# Shaping a minibinder for a chloroplast ribosomal protein

A tryptophan in a loop marks the binding site on the target, chloroplastic 30S ribosomal protein 3 from Euglenaceae. Around it lie other aromatic rings, a proline and several acidic side chains.

Target sequence: METNFIILRFLWLEKSIAVSLDYSVENNSFPLTEYYFWPQSDAWDDIRIFLENSTWITQSESIYLLNTLTEVINYWQDKNEHDLKNLENAIKLFTRVRFVNS

Starting binder, 78 residues: MTEEERRALRALEQMLEFLAKDPDKDEEVEEELDEVEELLESIVENGYDPEFVDKAMKILARLMRRRRAEKVEEAESQ

Co-folded model of the target and the binder:
């Protein structure tokens, strides 16, 4: 059974990681936000502000999304290089998010 | 109207508001946003219609994906 849910979408780049939110409906992905880029901007705070302004998103969902975002950003930042191998490992580790291949 | 249907409509309204505030949108984008607004007004007046919601979602998603692509190009160029 499909459910509607909010999911983090990441663009894995060499000098940054971009994050956005998607609303997943059945088999379709529906973009809720533009991309926010870490570390050139504070993408974590950008997502937090969006979630706080979105009264239709529950606090439980927001906490889960922000904790997941922290984990992915920390994982990305801990790598010396951001090549395809490290992206493939991130995909295997964070099955609860979406990664866009660049 | 179910909770999931209400959430979908709130998401659409939020995306419409965000895209409508873009000062650089061209006439074609403005016409597409007007179409989405009409679809949402019809849903408010006549009740939840999955085909109208799907159409509105597809229009807004296309416009937002275009903005995402533009932001990636900007980030890659500087």
């Amino acid at each position: 059974m499909e459910t509607n849910f909010i999911i983090l979408r990441f663009l894995w780049l060499e000098k940054s990681i971009a994050v956005s939110l998607d609303y997943s409906v059945e088999n379709n992905s529906f973009p809720l936000t533009e991309y926010y880029f870490w570390p050139q901007s504070d993408a974590w705070d950008d997502i937090r502000i969006f979630l706080e302004n979105s009264t239709w998103i529950t606090q439980s969902e927001s906490i889960y999304l922000l904790n997941t975002l922290t984990e992915v950003i920390n994982y990305w930042q801990d790598k010396n290089e951001h090549d395809l191998k490290n992206l493939e490992n991130a995909i295997k580790l964070f099955t609860r998010v979406r990664f866009v291949n660049s | 109207m179910t909770e999931e249907e209400r959430r979908a409509l709130r998401a659409l309204e939020q995306m419409l508001e965000f895209l409508a505030k873009d000062p650089d949108k061209d006439e074609e984008v403005e016409e597409e946003l007007d179409e989405v607004e009409e679809l949402l007004e019809s849903i408010v007046e006549n009740g939840y219609d999955p085909e109208f919601v799907d159409k509105a979602m597809k229009i807004l998603a296309r416009l937002m994906r275009r903005r995402r692509a533009e932001k990636v190009e900007e980030a890659e160029s500087q």

All structures and binding outcomes here were computed, so they are plausible guesses rather than measurements.

The binder's first helix lay against that tryptophan, target Trp56, while its third helix ran past target Pro31 and Glu34 toward Phe37. Each variant was made from the parent, meaning the best design so far, and its mutations were carried forward only if it improved on that parent.

## The tryptophan loop and the proline strand

Arg10Glu reversed the charge of a first-helix residue resting on target Trp56. The variant was predicted to bind about as well as the parent. Glutamate still touched the ring, suggesting that this contact did not need a positive charge.

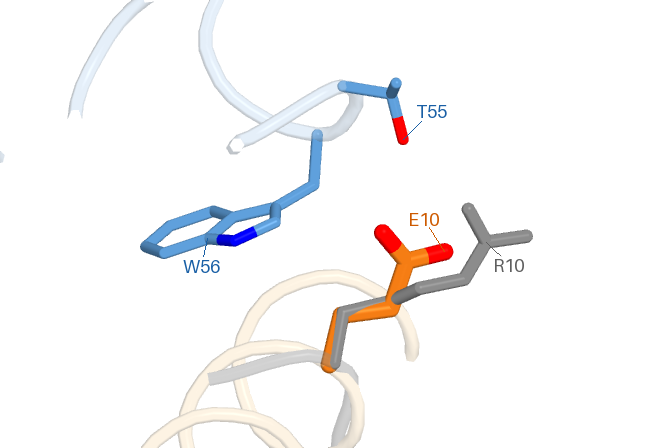
Arg10Glu near target Thr55 and Trp56, with the old side chain gray, the new one orange and target residues blue. Throughout, dashed lines are the polar contacts of just the one model drawn; the description keeps to bonds found in a majority of the models.

Arg10Glu was then paired with Arg65Pro, replacing a third-helix arginine that touched target Pro31 and hydrogen-bonded to the Ser29 backbone. With both included, the binder was expected to fall far short of the parent. Proline lost those contacts, and binder Arg68 lost its bond to the target Leu21 backbone. Since Arg10Glu alone was neutral, the helix-breaking proline was the likely cause.

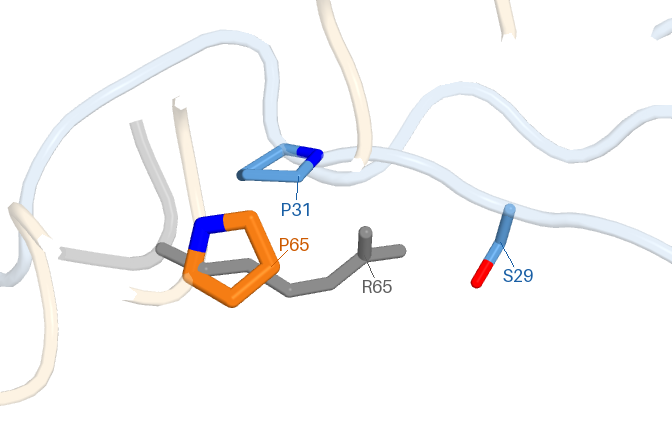
Arg65Pro beside target Ser29 and Pro31.

Glu4Tyr, Arg7Trp and Arg68Leu came together. Binder Glu4 grazed target Asn4 and Tyr23, while binder Arg7 lay on target Trp56, hydrogen-bonded to its backbone and formed a salt bridge with Glu61. Binder Arg68 paired with target Asp22 and bonded to Ser20 and the Leu21 and Thr33 backbones. The change badly hurt predicted binding. The binder docked differently, with its Leu68 against target Thr3, Asn4 and Phe5, perhaps because the arginines' directional bonds had set the original orientation.

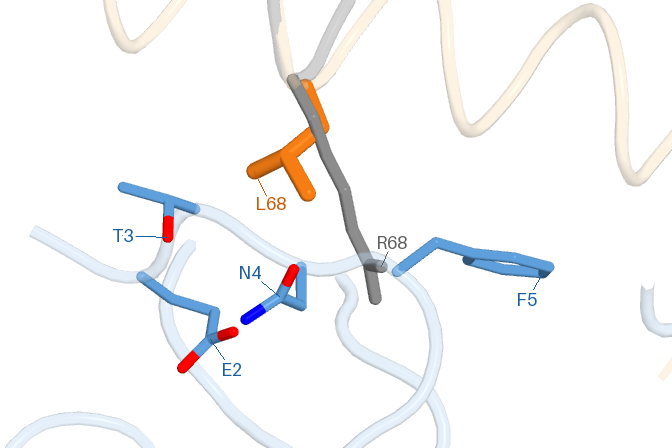
Arg68Leu near target Thr3, Asn4 and Phe5, with the old binder laid onto the new pose.

Ala11Phe and Val72Tyr enlarged an alanine touching target Trp56 and a valine touching target Leu11 and Tyr35. This variant was a far weaker binder in the prediction. It could not be placed reliably; either ring may have been too bulky for a close-fitting surface.

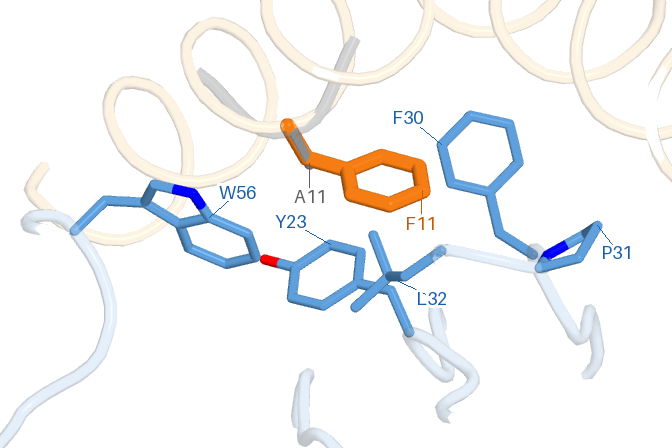
Ala11Phe, laid onto the parent's pose, among target Tyr23, Leu32 and Trp56.

## The first helix and its aromatic neighbors

Arg10Met and Gln14Ala altered the arginine on target Trp56 and a glutamine that touched target Phe50 and hydrogen-bonded to Ser54 and Trp56. Carrying both, the binder was expected to underperform the parent. Methionine stayed on the tryptophan, but alanine only brushed it, and binder Arg7 no longer lay against it. Losing the glutamine's bonds with nothing in return may have been the cost.

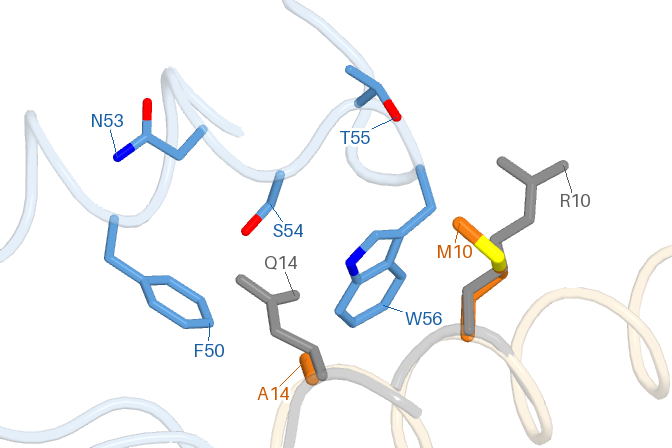
Gln14Ala and Arg10Met near target Phe50, Ser54 and Trp56.

Leu12Met changed a first-helix residue with no lasting target contact. The mutation sharply reduced predicted binding. Methionine made no lasting contact either, so the interface contacts did not explain the loss.

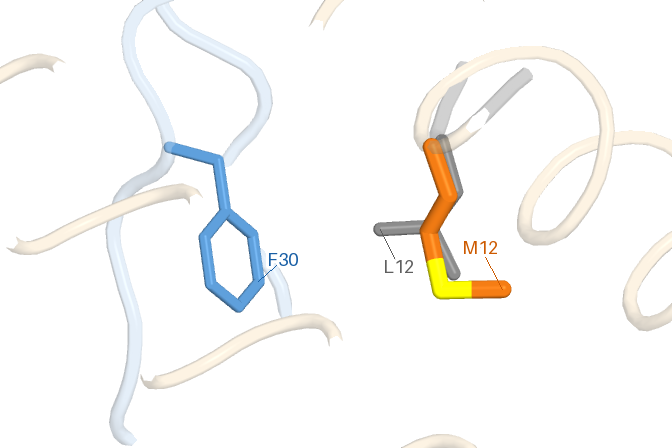
Leu12Met with target Phe30.

Arg7Tyr and Met15Phe replaced the arginine linking target Trp56 and Glu61 and a methionine lying on target Pro31 and Leu32. The variant was modelled as a much weaker binder, with no dependable placement. Tyrosine cannot form a salt bridge and phenylalanine is less pliable than methionine, so either could have contributed.

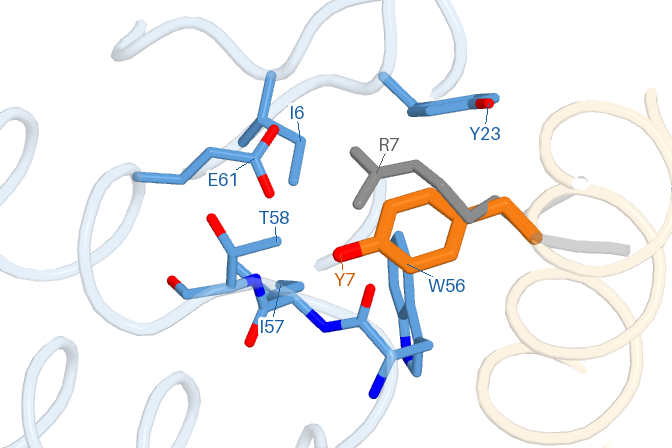
Arg7Tyr, laid onto the parent's pose, near target Trp56 and Glu61.

Ala11Ser and Ala61Pro changed the alanine on target Trp56 and a third-helix alanine on target Phe30 and Pro31. With these included, the binder was predicted to trail the parent badly. Its position became uncertain. Proline may have distorted the helix, and polar serine may have suited the tryptophan poorly.

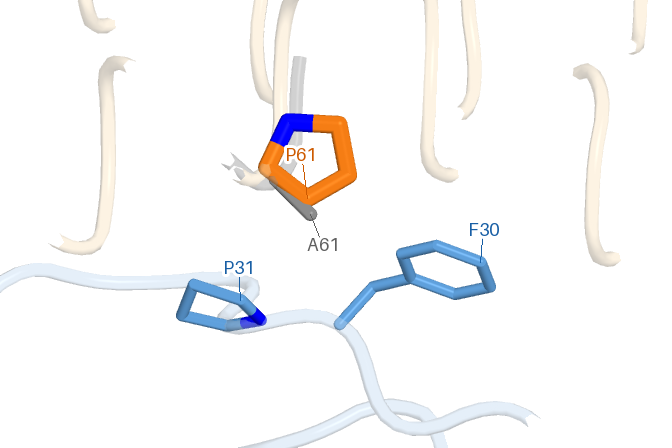
Ala61Pro beside target Phe30 and Pro31.

Arg7Lys, Ala11Leu and Arg67Tyr altered two neighbors of target Trp56 and an arginine paired with target Glu34. The combination severely hurt computed binding and left no trustworthy complex. Possible causes included lysine's more limited hydrogen bonding, leucine's bulk and tyrosine's lack of charge.

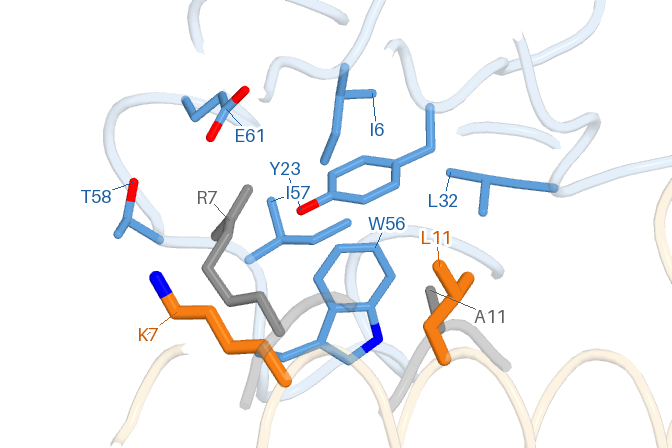
Arg7Lys and Ala11Leu among target Tyr23, Trp56 and Glu61.

Arg7Leu, Arg10Leu and Met57Leu replaced both arginines on target Trp56 and a third-helix methionine spanning target Tyr23, Val25 and Phe30. The variant was a weaker predicted binder. Binder Leu7 and Leu10 still met the tryptophan, but the salt bridge to target Glu61 was gone, and binder Leu57 reached only target Phe30. Nonpolar contact apparently did not repay these losses.

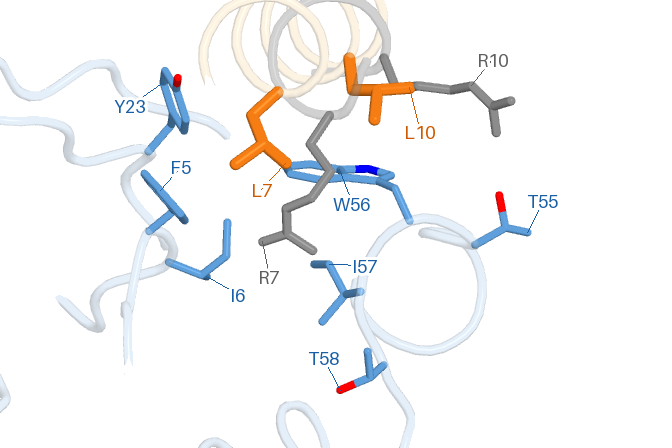
Arg7Leu and Arg10Leu near target Phe5 and Trp56.

Leu12Phe and Met64Leu changed the leucine lacking a steady partner and a methionine against target Pro31 and Thr33. With this pair, the binder was expected to do far worse than the parent. No reliable arrangement emerged. The earlier Leu12Met result cast suspicion on position 12, although the two mutations were not separated.

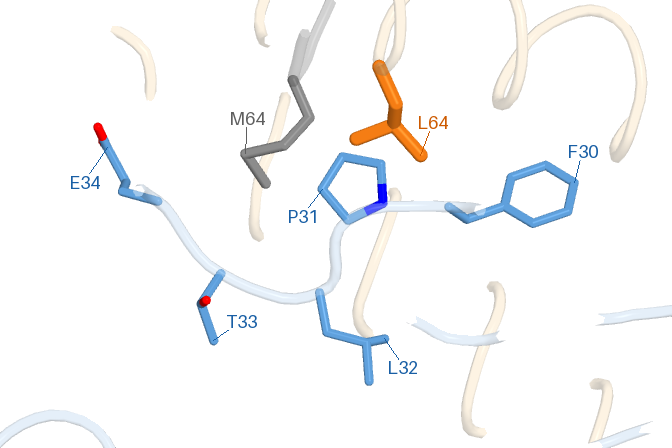
Met64Leu near target Pro31, Thr33 and Glu34.

Glu4Trp put a large ring where glutamate had skimmed target Asn4 and Tyr23. The mutation greatly hurt predicted binding. The binder had no convincing placement, leaving the cause unclear, though added bulk or lost charge could have mattered.

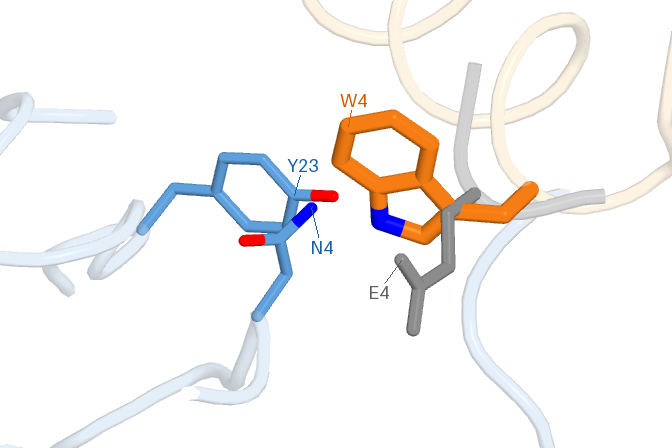
Glu4Trp, laid onto the parent's pose, beside target Asn4 and Tyr23.

Gln14Lys and Met15Asp put charges in place of the glutamine bonded to target Ser54 and Trp56 and the methionine on target Pro31 and Leu32. This variant was computed to bind far more weakly, and its docking was unresolved. Burying aspartate against nonpolar side chains would plausibly be costly, though lysine may have shared the blame.

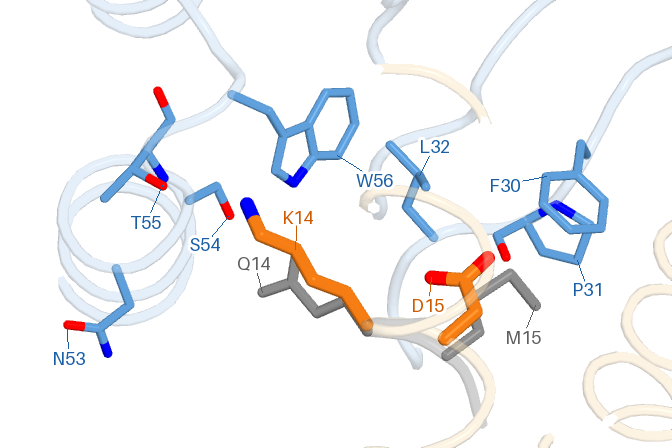
Met15Asp and Gln14Lys, laid onto the parent's pose, near target Pro31, Leu32, Ser54 and Trp56.

## The third helix along target Glu34 and Phe37

Ala75His enlarged a residue near the binder's tail that touched target Phe37. With histidine there, the binder was predicted to outbind the parent, and it became the new parent. Histidine kept that contact, reached target Gln40 and hydrogen-bonded to Ser16. Its polar ring probably suited this mixed aromatic and polar patch, much of which lay beyond alanine's reach.

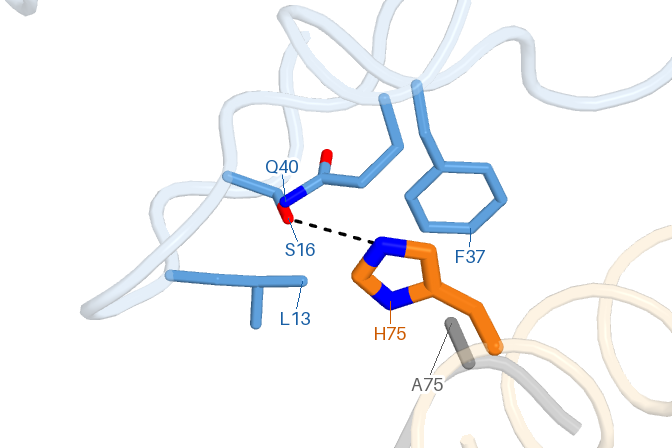
Ala75His among target Ser16, Phe37 and Gln40.

Arg7Glu and Lys71Leu changed the partner of target Glu61 and a lysine that now only grazed target Glu34 and Phe37. The change was very damaging to modelled binding, and no credible complex formed. Repulsion between binder Glu7 and target Glu61 was a likely contributor.

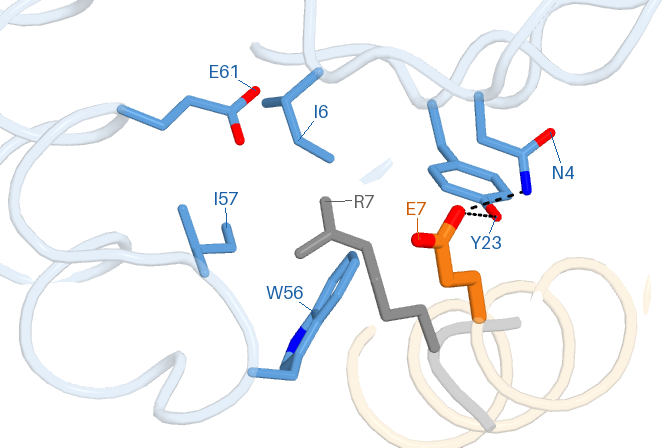
Arg7Glu near target Asn4, Trp56 and Glu61.

Arg10Leu and Lys71Arg replaced an arginine on target Trp56 and the same loosely engaged lysine. The variant was essentially no different in predicted binding and was not kept. Leucine held the tryptophan contact, and the new arginine formed a salt bridge with target Glu34. That bridge may have added little because binder Arg67 already paired with this glutamate.

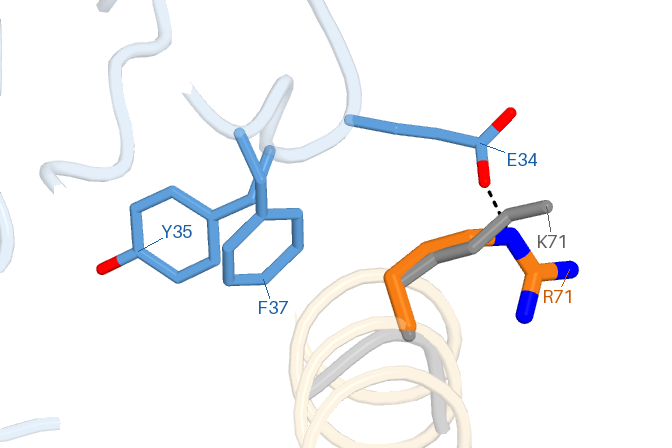
Lys71Arg beside target Glu34, Tyr35 and Phe37.

Arg10Gln, Gln14Leu and Arg68Tyr changed two residues on target Trp56 and the arginine bonded to target Ser20, Asp22 and nearby backbone. With all three, the binder was expected to fall well below the parent. It shifted, and none of the new side chains held a steady contact. As with Arg68Leu, losing the arginine's polar network may have unseated it.

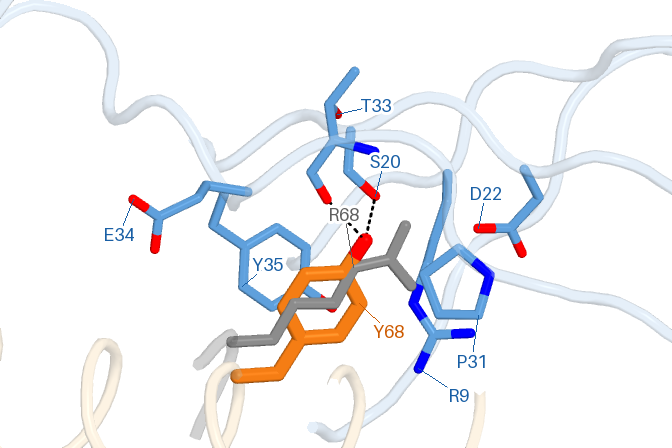
Arg68Tyr among target Ser20, Asp22, Pro31 and Tyr35.

## The surface from target Trp56 to Phe50

Glu5Gln and Arg10Ala removed the charges of a first-helix residue with no lasting contact and an arginine on target Trp56. The change helped predicted binding, and both mutations joined Ala75His in the parent. Alanine still touched the tryptophan, while glutamine found no steady partner. The contacts did not explain the gain, and neither mutation could be credited alone.

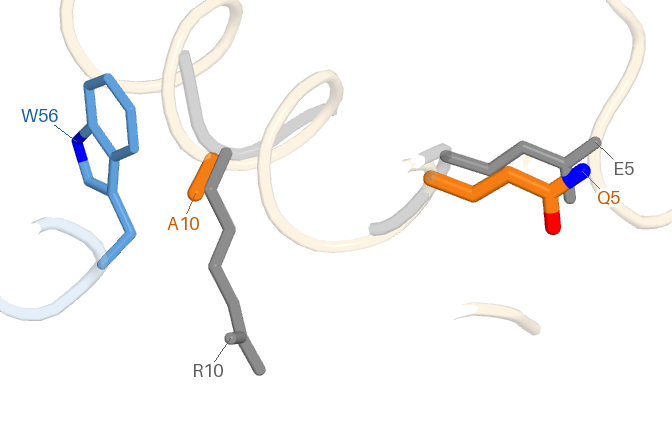
Arg10Ala and Glu5Gln with target Trp56.

Gln14Ala, Phe18Gln and Glu70Arg replaced the glutamine bonded to target Ser54 and Trp56, a first-helix phenylalanine against target Glu34, and a third-helix glutamate without a steady partner. The variant was a stronger predicted binder and became the parent. Binder Ala14 touched target Phe50. Binder Gln18 met target Thr33 and Phe50 and hydrogen-bonded to the Glu34 backbone, while binder Arg70 made no lasting contact. The new bond may have offset those lost at position 14, compensation that the earlier Gln14Ala variant lacked, but no mutation was isolated.

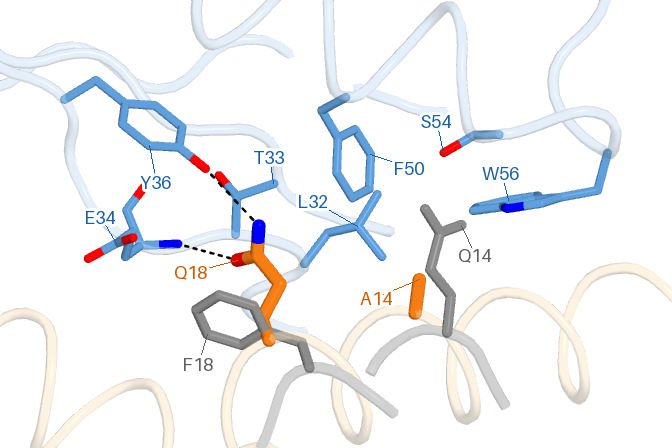
Gln14Ala and Phe18Gln near target Thr33, Glu34, Phe50 and Trp56.

## The whole interface

This last variant was the best overall. It carried Glu5Gln, Arg10Ala, Gln14Ala, Phe18Gln, Glu70Arg and Ala75His, had a confidently modelled interface, and was predicted to bind far better than the starting design.

Final sequence: MTEEQRRALAALEAMLEQLAKDPDKDEEVEEELDEVEELLESIVENGYDPEFVDKAMKILARLMRRRRARKVEEHESQ

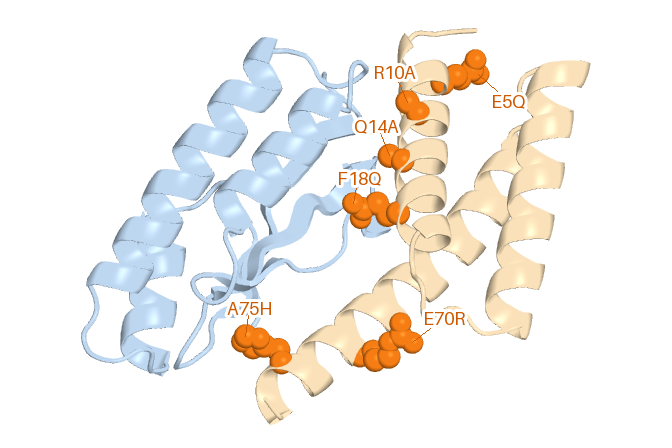
The final complex, with the target pale blue, the binder pale orange and side chains that differ from the start as orange spheres.

The predictions favored arginines at binder positions 7 and 68, the first linking target Trp56 and Glu61, the second engaging target Ser20, Asp22 and nearby backbone. Every variant replacing either fared worse, though each carried other mutations too. Between them, the favored designs kept small binder residues Ala11 and Ala61 and flexible Met15, Met57 and Met64 against the largely nonpolar surface around target Pro31. Binder Arg65 held the target Ser29 backbone, and binder Arg67 paired with target Glu34.

At the edges, the clearest predicted gain came from histidine at binder position 75. Position 10 accepted several kinds of side chain, while alanine at 14 and glutamine at 18 were favored as part of a combination. The predictions argued against prolines in the third helix, bulk at position 11, new charges at 14 and 15 together, tryptophan at 4, and replacing binder Leu12, even though it made little contact with the target.